Client: The target is a spore coat protein, or possibly one domain of it: MNQLTIRELTMMEDELRAEQITGKTLNWCASQCQDTSTRELLEQMAEQHQLRIAELSQYFNRTNHVQ

The starting nanobody, numbered sequentially along the chain, is: QVQLVESGGGLVQAGDSLRLSCAASGLISSINVMGWFRQAPGREREFVASISRSGRTAYGTDSVKGRFAISRDNAKNTMYLQMNSLKPEDTAVYYCAALDVNSPRPGYLYWGQGTQVTVSS

Co-folded model of the target and the binder:
């Protein structure tokens, strides 16, 4: 029975979606900022979310094959 | 579309060092984070390291801690993985990847073809 495995993949996909939305929101907020220091901080925060997305992608790409 | 080309793999002995390279080309203006994954025979692909355009890094597990270093040359659109003190358990195909933040699929990665690293005892 693989019900726990499917459930775990669903939970991880939800986490990836949340991280992606957050990163996009931070980049959007950065694009609206006139202050250079604040813009750079928001861009750094968005980068941290993108790095986390790449790390978490291992759980979806563990059977991926380059085609 | 983004193309990723790995190089620098090969056959080495335990204790040796290797530096992998990944050159990115195509529509790369939207690519911020790139990274390395590896897959050994009979094992699942695992995250090794990632780096942003600004140089922020993340590393996978303790197995690479202190031995591998990721870096990048933005002028050449090339990412590197310096692998030191190599061990037989590092034997794997190493894949370059780039995160597409615009994909409707969360966590979508562009992939290179992979480069084989074989570490003999």

Consultant: Every structure and binding effect here is a computed prediction, not a measurement.

Client: Explain what S50V does to binding.

Consultant: It enhances predicted binding and becomes the running best. In the binder's CDR2, Ser50 only grazes the target's Leu51 and Ala54, whereas valine rests against Ala54, a plausible nonpolar match. The pose also shifts: binder Val33 moves from Leu51 to Ala54, and binder Asn32 loses its hydrogen bond to target Gln50. The benefit may therefore extend beyond valine's own contact.

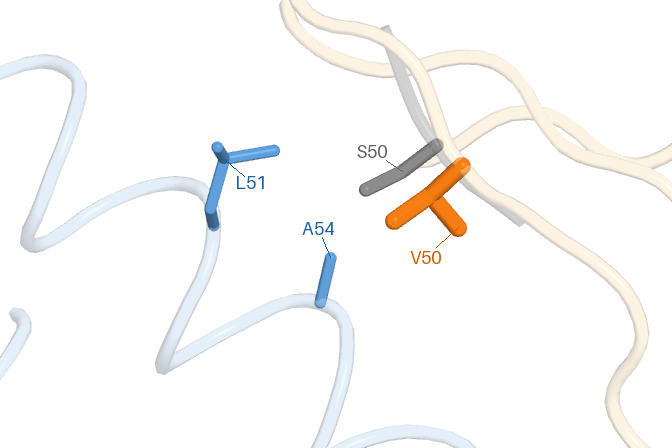
S50V with target Leu51 and Ala54, showing the old side chain in gray, the new in orange and the target's residues in blue. Throughout, dashed lines are the polar contacts of just the one model drawn; the text counts only contacts that most of the models share.

Client: Does R105Y hurt binding?

Consultant: Yes, it is predicted to hurt, so Arg105 stays. This CDR3 arginine skims target Arg17, and tyrosine merely skims Gln20. The likelier cause is a shift in pose, which takes binder Val33 and Leu99 off target Ala54, despite new contacts with Gln50 and Leu51.

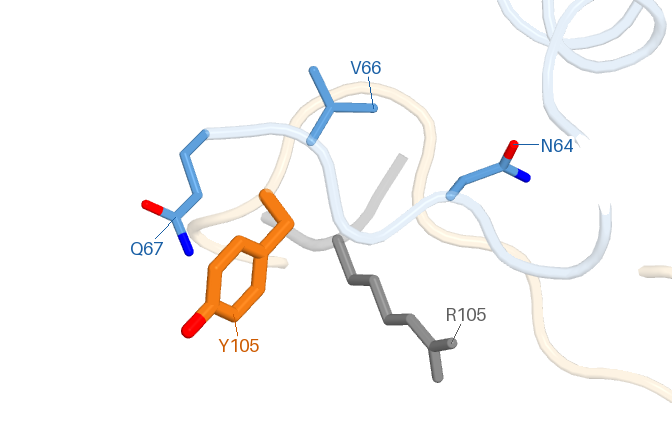
R105Y with target Asn64, Val66 and Gln67.

Client: Evaluate the effect of P106L on affinity.

Consultant: Predicted affinity increases, making this the running best. Pro106 in CDR3 lies against target Phe60. Leucine keeps that contact and also reaches Glu13 and Leu16. Its longer, greasy side chain seems to cover more of this largely hydrophobic patch.

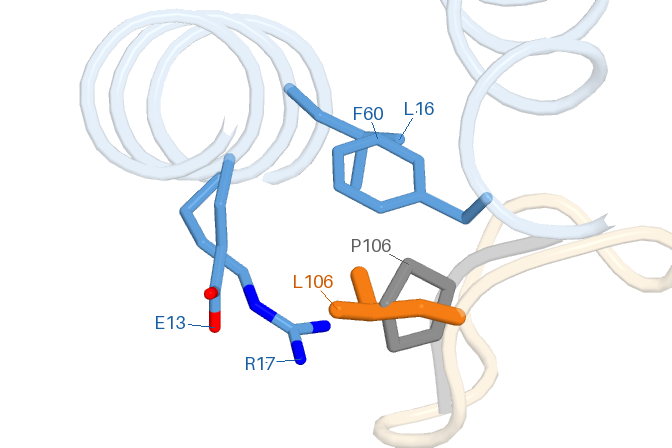
P106L with target Glu13, Leu16, Arg17 and Phe60.

Client: Say we engineer in S52F+N102R+P104L. Gain, loss or no real change?

Consultant: A large predicted loss, with no reliable docking. In the running best, binder Ser52 contacts target Leu51, Asn102 contacts Lys24, and Pro104's backbone hydrogen-bonds to Arg17. Phenylalanine might crowd the surface, or arginine might repel Lys24, but the swaps cannot be judged separately.

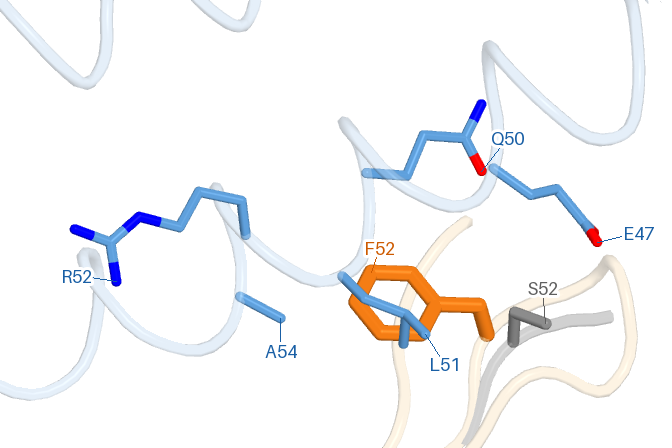
S52F overlaid on the earlier pose, with target Glu47, Gln50, Leu51, Arg52 and Ala54.

Client: Explain what S52L+R56N+T57W does.

Consultant: It enhances predicted binding, and all three CDR2 swaps join the running best. Where Ser52 meets only target Leu51, leucine spans Glu47, Gln50 and Leu51. Arg56 gives up its salt bridge to Glu47 and its contacts with Gln44, Gln48 and Leu51, while asparagine hydrogen-bonds to Glu47. Trp57, like threonine, just brushes Leu51. Broader packing may outweigh these losses and others, including binder Glu44's salt bridge to target Arg62, but no single swap can take the credit.

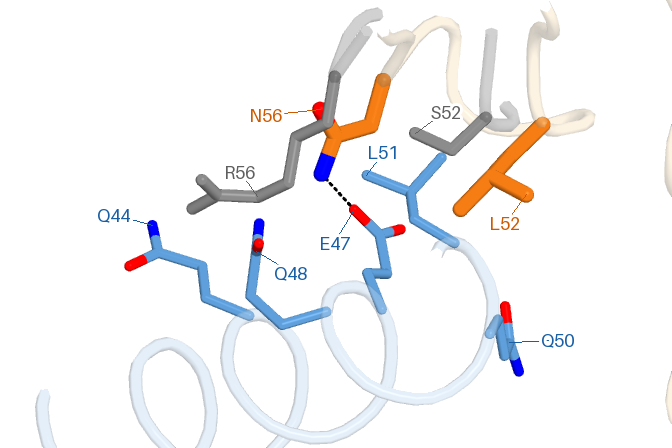
R56N and S52L with target Gln44, Glu47, Gln48, Gln50 and Leu51.

Client: Does S103W hurt binding?

Consultant: Yes, severely in the predictions, which find no dependable placement for the binder. Ser103 in CDR3 makes backbone hydrogen bonds to target Arg17 and Gln20. Tryptophan's bulk may be incompatible with the loop shape that allows them.

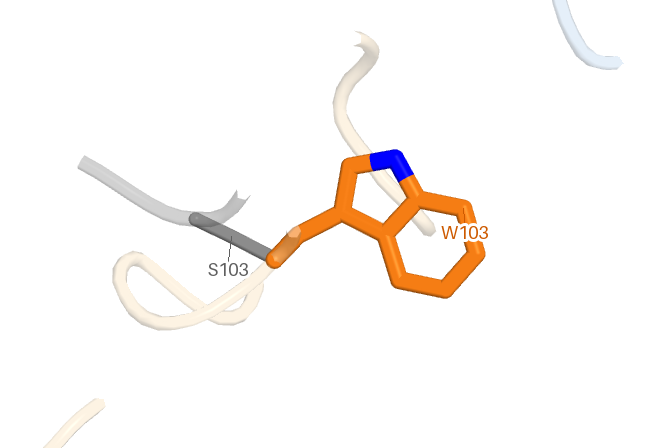
S103W overlaid on the earlier pose, with no target residue close enough to draw.

Client: Evaluate R105Y on the current running best.

Consultant: There is no discernible effect on predicted affinity, so it is not kept. Arg105 now has no lasting target contact, and tyrosine only grazes Arg17. Binder Val33 regains target Ala54 and binder Glu44 regains its salt bridge, without net benefit. This swap's effect evidently depends on the surrounding design.

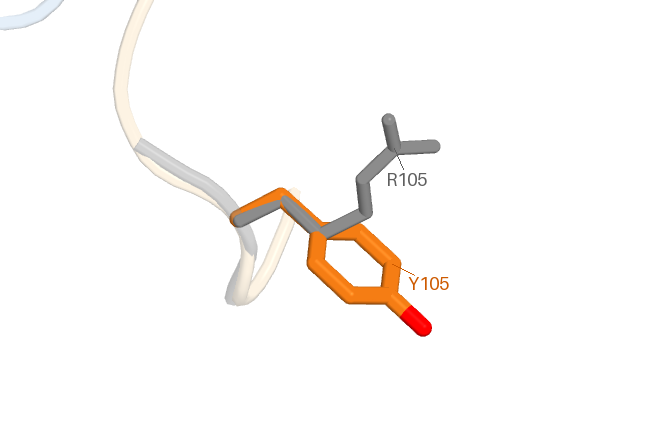
R105Y, with no target residue near enough to show.

Client: Say we introduce D100N. Gain, loss or no real change?

Consultant: No real change is predicted, and Asp100 stays. Neither side chain at this CDR3 position steadily engages the target, which may be why removing the charge matters so little.

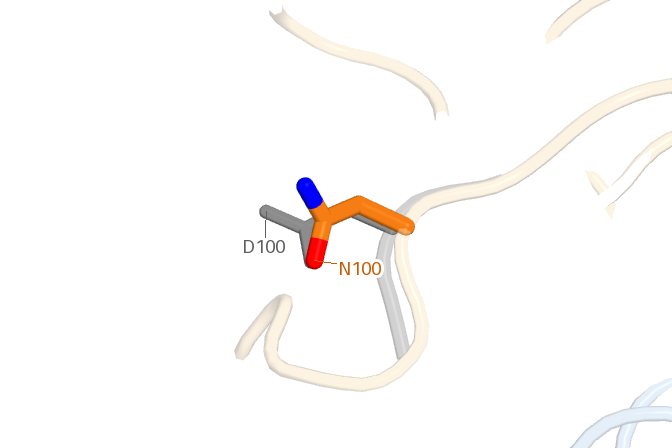
D100N, with no target residue within drawing range.

Client: Explain what L52T+N56R+Y108G does.

Consultant: It greatly impairs predicted binding, leaving no credible docked arrangement. Besides replacing Leu52 and Asn56 around target Glu47, it removes Tyr108. That CDR3 residue lies across target Ala54, Ser57 and Gln58, hydrogen-bonds to Ala54's backbone, and bonds through its own backbone to Asn61. Glycine cannot supply such packing and may loosen the loop, although the swaps' shares are unknown.

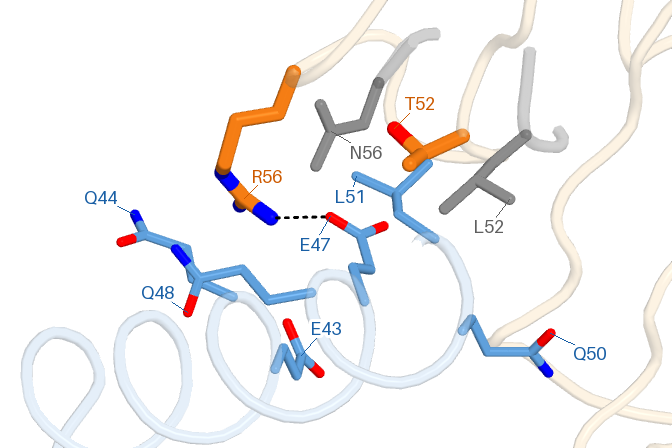
L52T and N56R with target Glu43, Gln44, Glu47, Gln48, Gln50 and Leu51.

Client: Does L52Q hurt binding?

Consultant: Yes, the predicted loss is large, and no convincing pose remains. Binder Leu52 covers target Glu47, Gln50 and Leu51, where glutamine's polar amide may be costly to bury. Earlier designs dock with the smaller serine here, so size or the changed neighbors probably matter along with polarity.

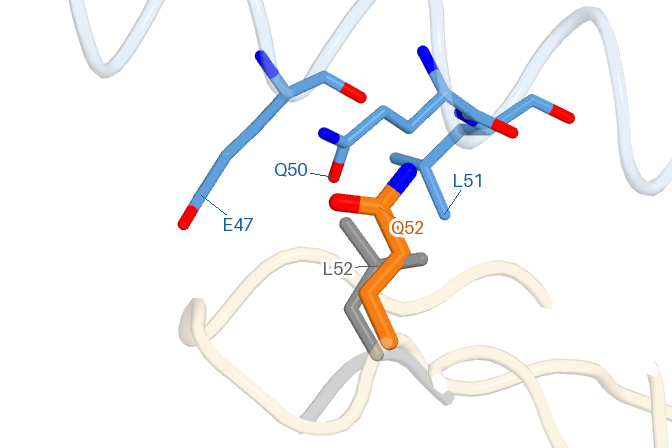
L52Q overlaid on the earlier pose, with target Glu47, Gln50 and Leu51.

Client: Evaluate the effect of V101Y on affinity.

Consultant: Predicted affinity decreases sharply. Val101 in CDR3 nestles against target Gln50 and Ile53, and its backbone hydrogen-bonds to Gln20. Tyrosine still touches Gln50 and adds a hydrogen bond to it, but loses Ile53 and Gln20. Binder Asn102 also leaves Lys24, and Ser103 loses its backbone bonds. The large ring seems to pry this stretch away, at a cost its new bond cannot repay.

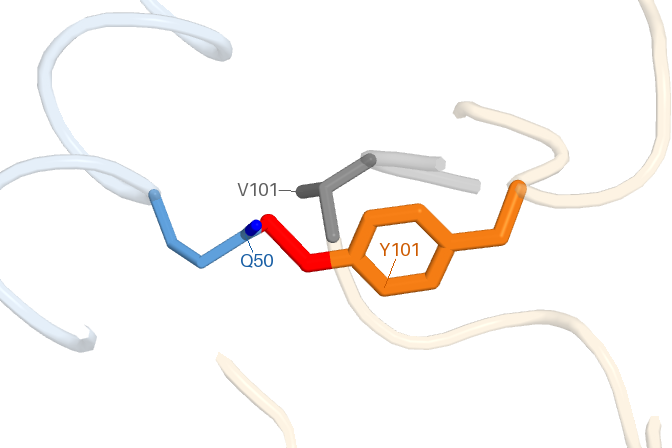
V101Y with target Gln50, the old binder overlaid on the new pose.

Client: Say we make W57F. Gain, loss or no real change?

Consultant: No real change in predicted binding, so Trp57 remains. Either ring only brushes target Leu51, suggesting that this CDR2 position does not specifically need tryptophan.

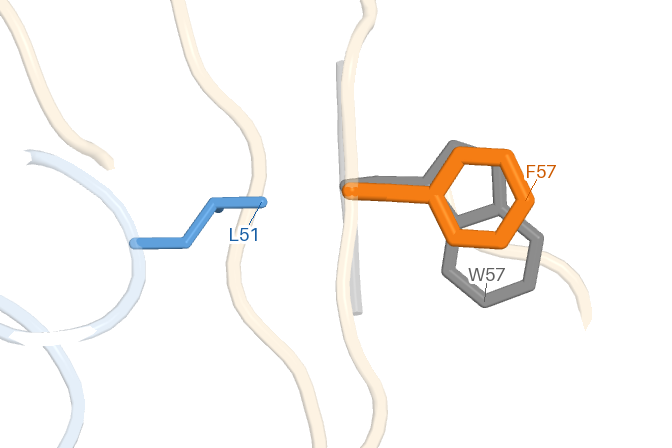
W57F with target Leu51.

Client: Explain what S103N does.

Consultant: It impairs predicted binding. Asparagine loses serine's backbone bonds to target Arg17 and Gln20 and makes no steady contact instead. The pose shifts, and despite new contacts elsewhere, binder Val101 lets go of target Gln20, Gln50 and Ile53. Taken with the tryptophan result, this suggests the loop needs a small residue here, even though its bonds come from the backbone.

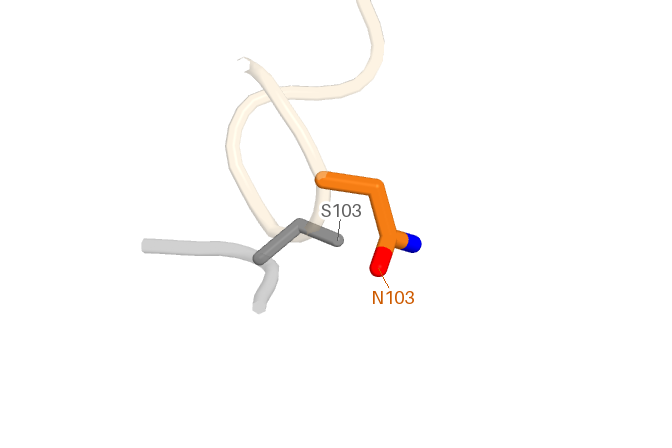
S103N, with no target residue close enough to appear.

Client: Does P104T hurt binding?

Consultant: No, predicted binding is essentially unchanged, and Pro104 stays. Threonine preserves the backbone hydrogen bond to target Arg17, so proline's rigid ring appears dispensable at this CDR3 position.

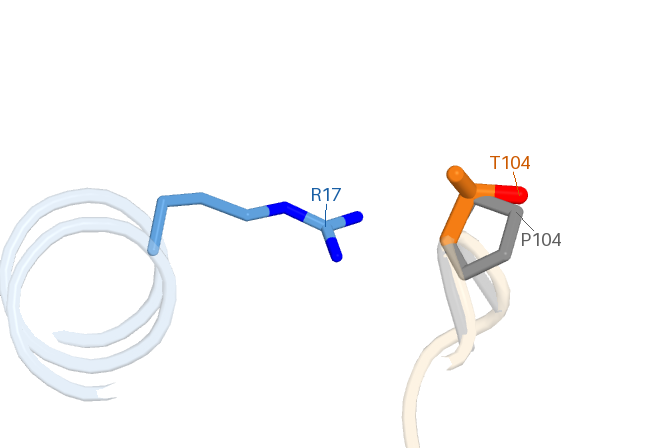
P104T with target Arg17.

Client: Evaluate the effect of N102L on affinity.

Consultant: Predicted affinity falls steeply, and the binder no longer docks reliably. Asn102 in CDR3 sits against target Lys24. Leucine is similar in size, but may suit that charged neighbor poorly or fail to support the loop's shape. The contact alone does not explain so large a loss.

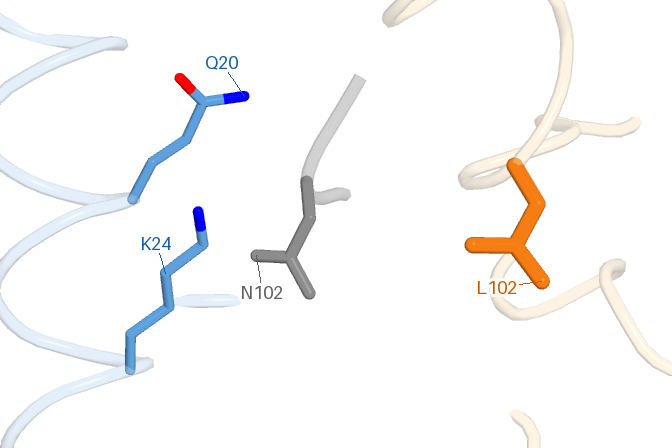
N102L overlaid on the earlier pose, with target Gln20 and Lys24.

Client: Say we engineer in V50I+S54K+N56Y. Gain, loss or no real change?

Consultant: A large predicted loss, with no trustworthy pose. In CDR2, Val50 rests against target Ala54, while binder Ser54 and Asn56 hydrogen-bond to Glu47. All the replacements are larger, so crowding is plausible, even though lysine's charge could complement Glu47. Which swap is responsible remains unresolved.

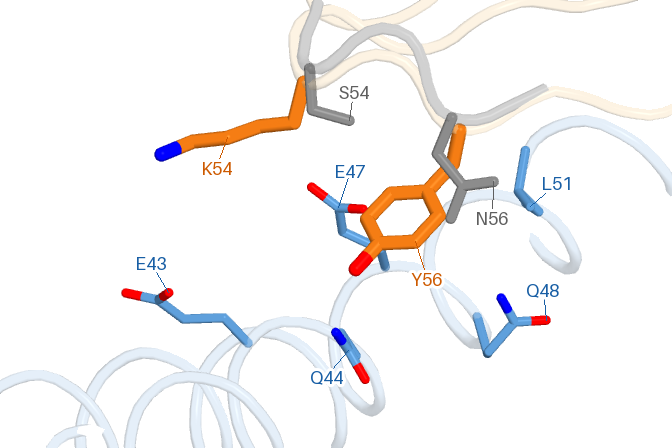
S54K and N56Y overlaid on the earlier pose, with target Glu43, Gln44, Glu47, Gln48 and Leu51.

Client: Which design is best overall?

Consultant: The one carrying S50V+S52L+R56N+T57W+P106L. It is predicted to bind far better than the start, with moderate confidence in the modelled interface.

Its sequence is: QVQLVESGGGLVQAGDSLRLSCAASGLISSINVMGWFRQAPGREREFVAVILRSGNWAYGTDSVKGRFAISRDNAKNTMYLQMNSLKPEDTAVYYCAALDVNSPRLGYLYWGQGTQVTVSS

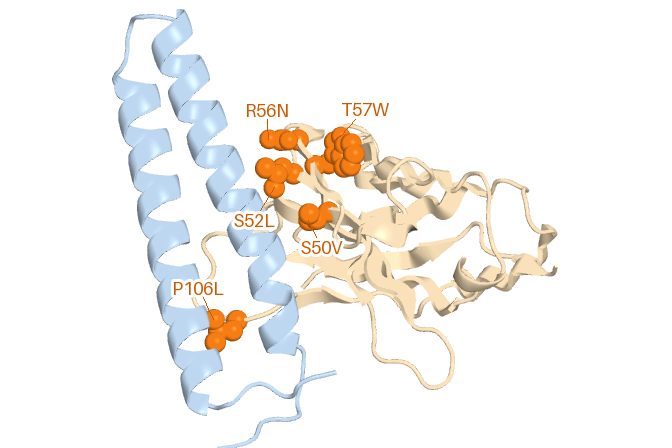
The final complex, with the target in pale blue, the binder in pale orange and the side chains changed from the start as orange spheres.

Client: What does this target want from a binder?

Consultant: The predictions favor modest hydrophobic side chains fitted against its helices: binder Val50 on target Ala54, Leu52 beside Leu51, Val101 against Gln50 and Ile53, and Leu106 by Glu13 and Phe60. Aromatic residues cover the neighboring surface, with binder Tyr108 across target Ala54, Ser57 and Gln58, framework Phe37 and Phe47 at Gln58, and Trp111 at Asn61, although none is tested alone.

They also favor compact polar partners, with binder Ser54 and Asn56 at target Glu47 and Asn102 at Lys24. A small Ser103 appears to let the CDR3 backbone bond to Arg17 and Gln20. Binder positions 57, 100 and 104 tolerate the swaps tried without improving, and tyrosine at 105 offers no benefit.

The things to avoid are glutamine at binder position 52, leucine at 102, and extra bulk at 101 or 103, where a larger side chain can cost the loop its predicted hold on the target.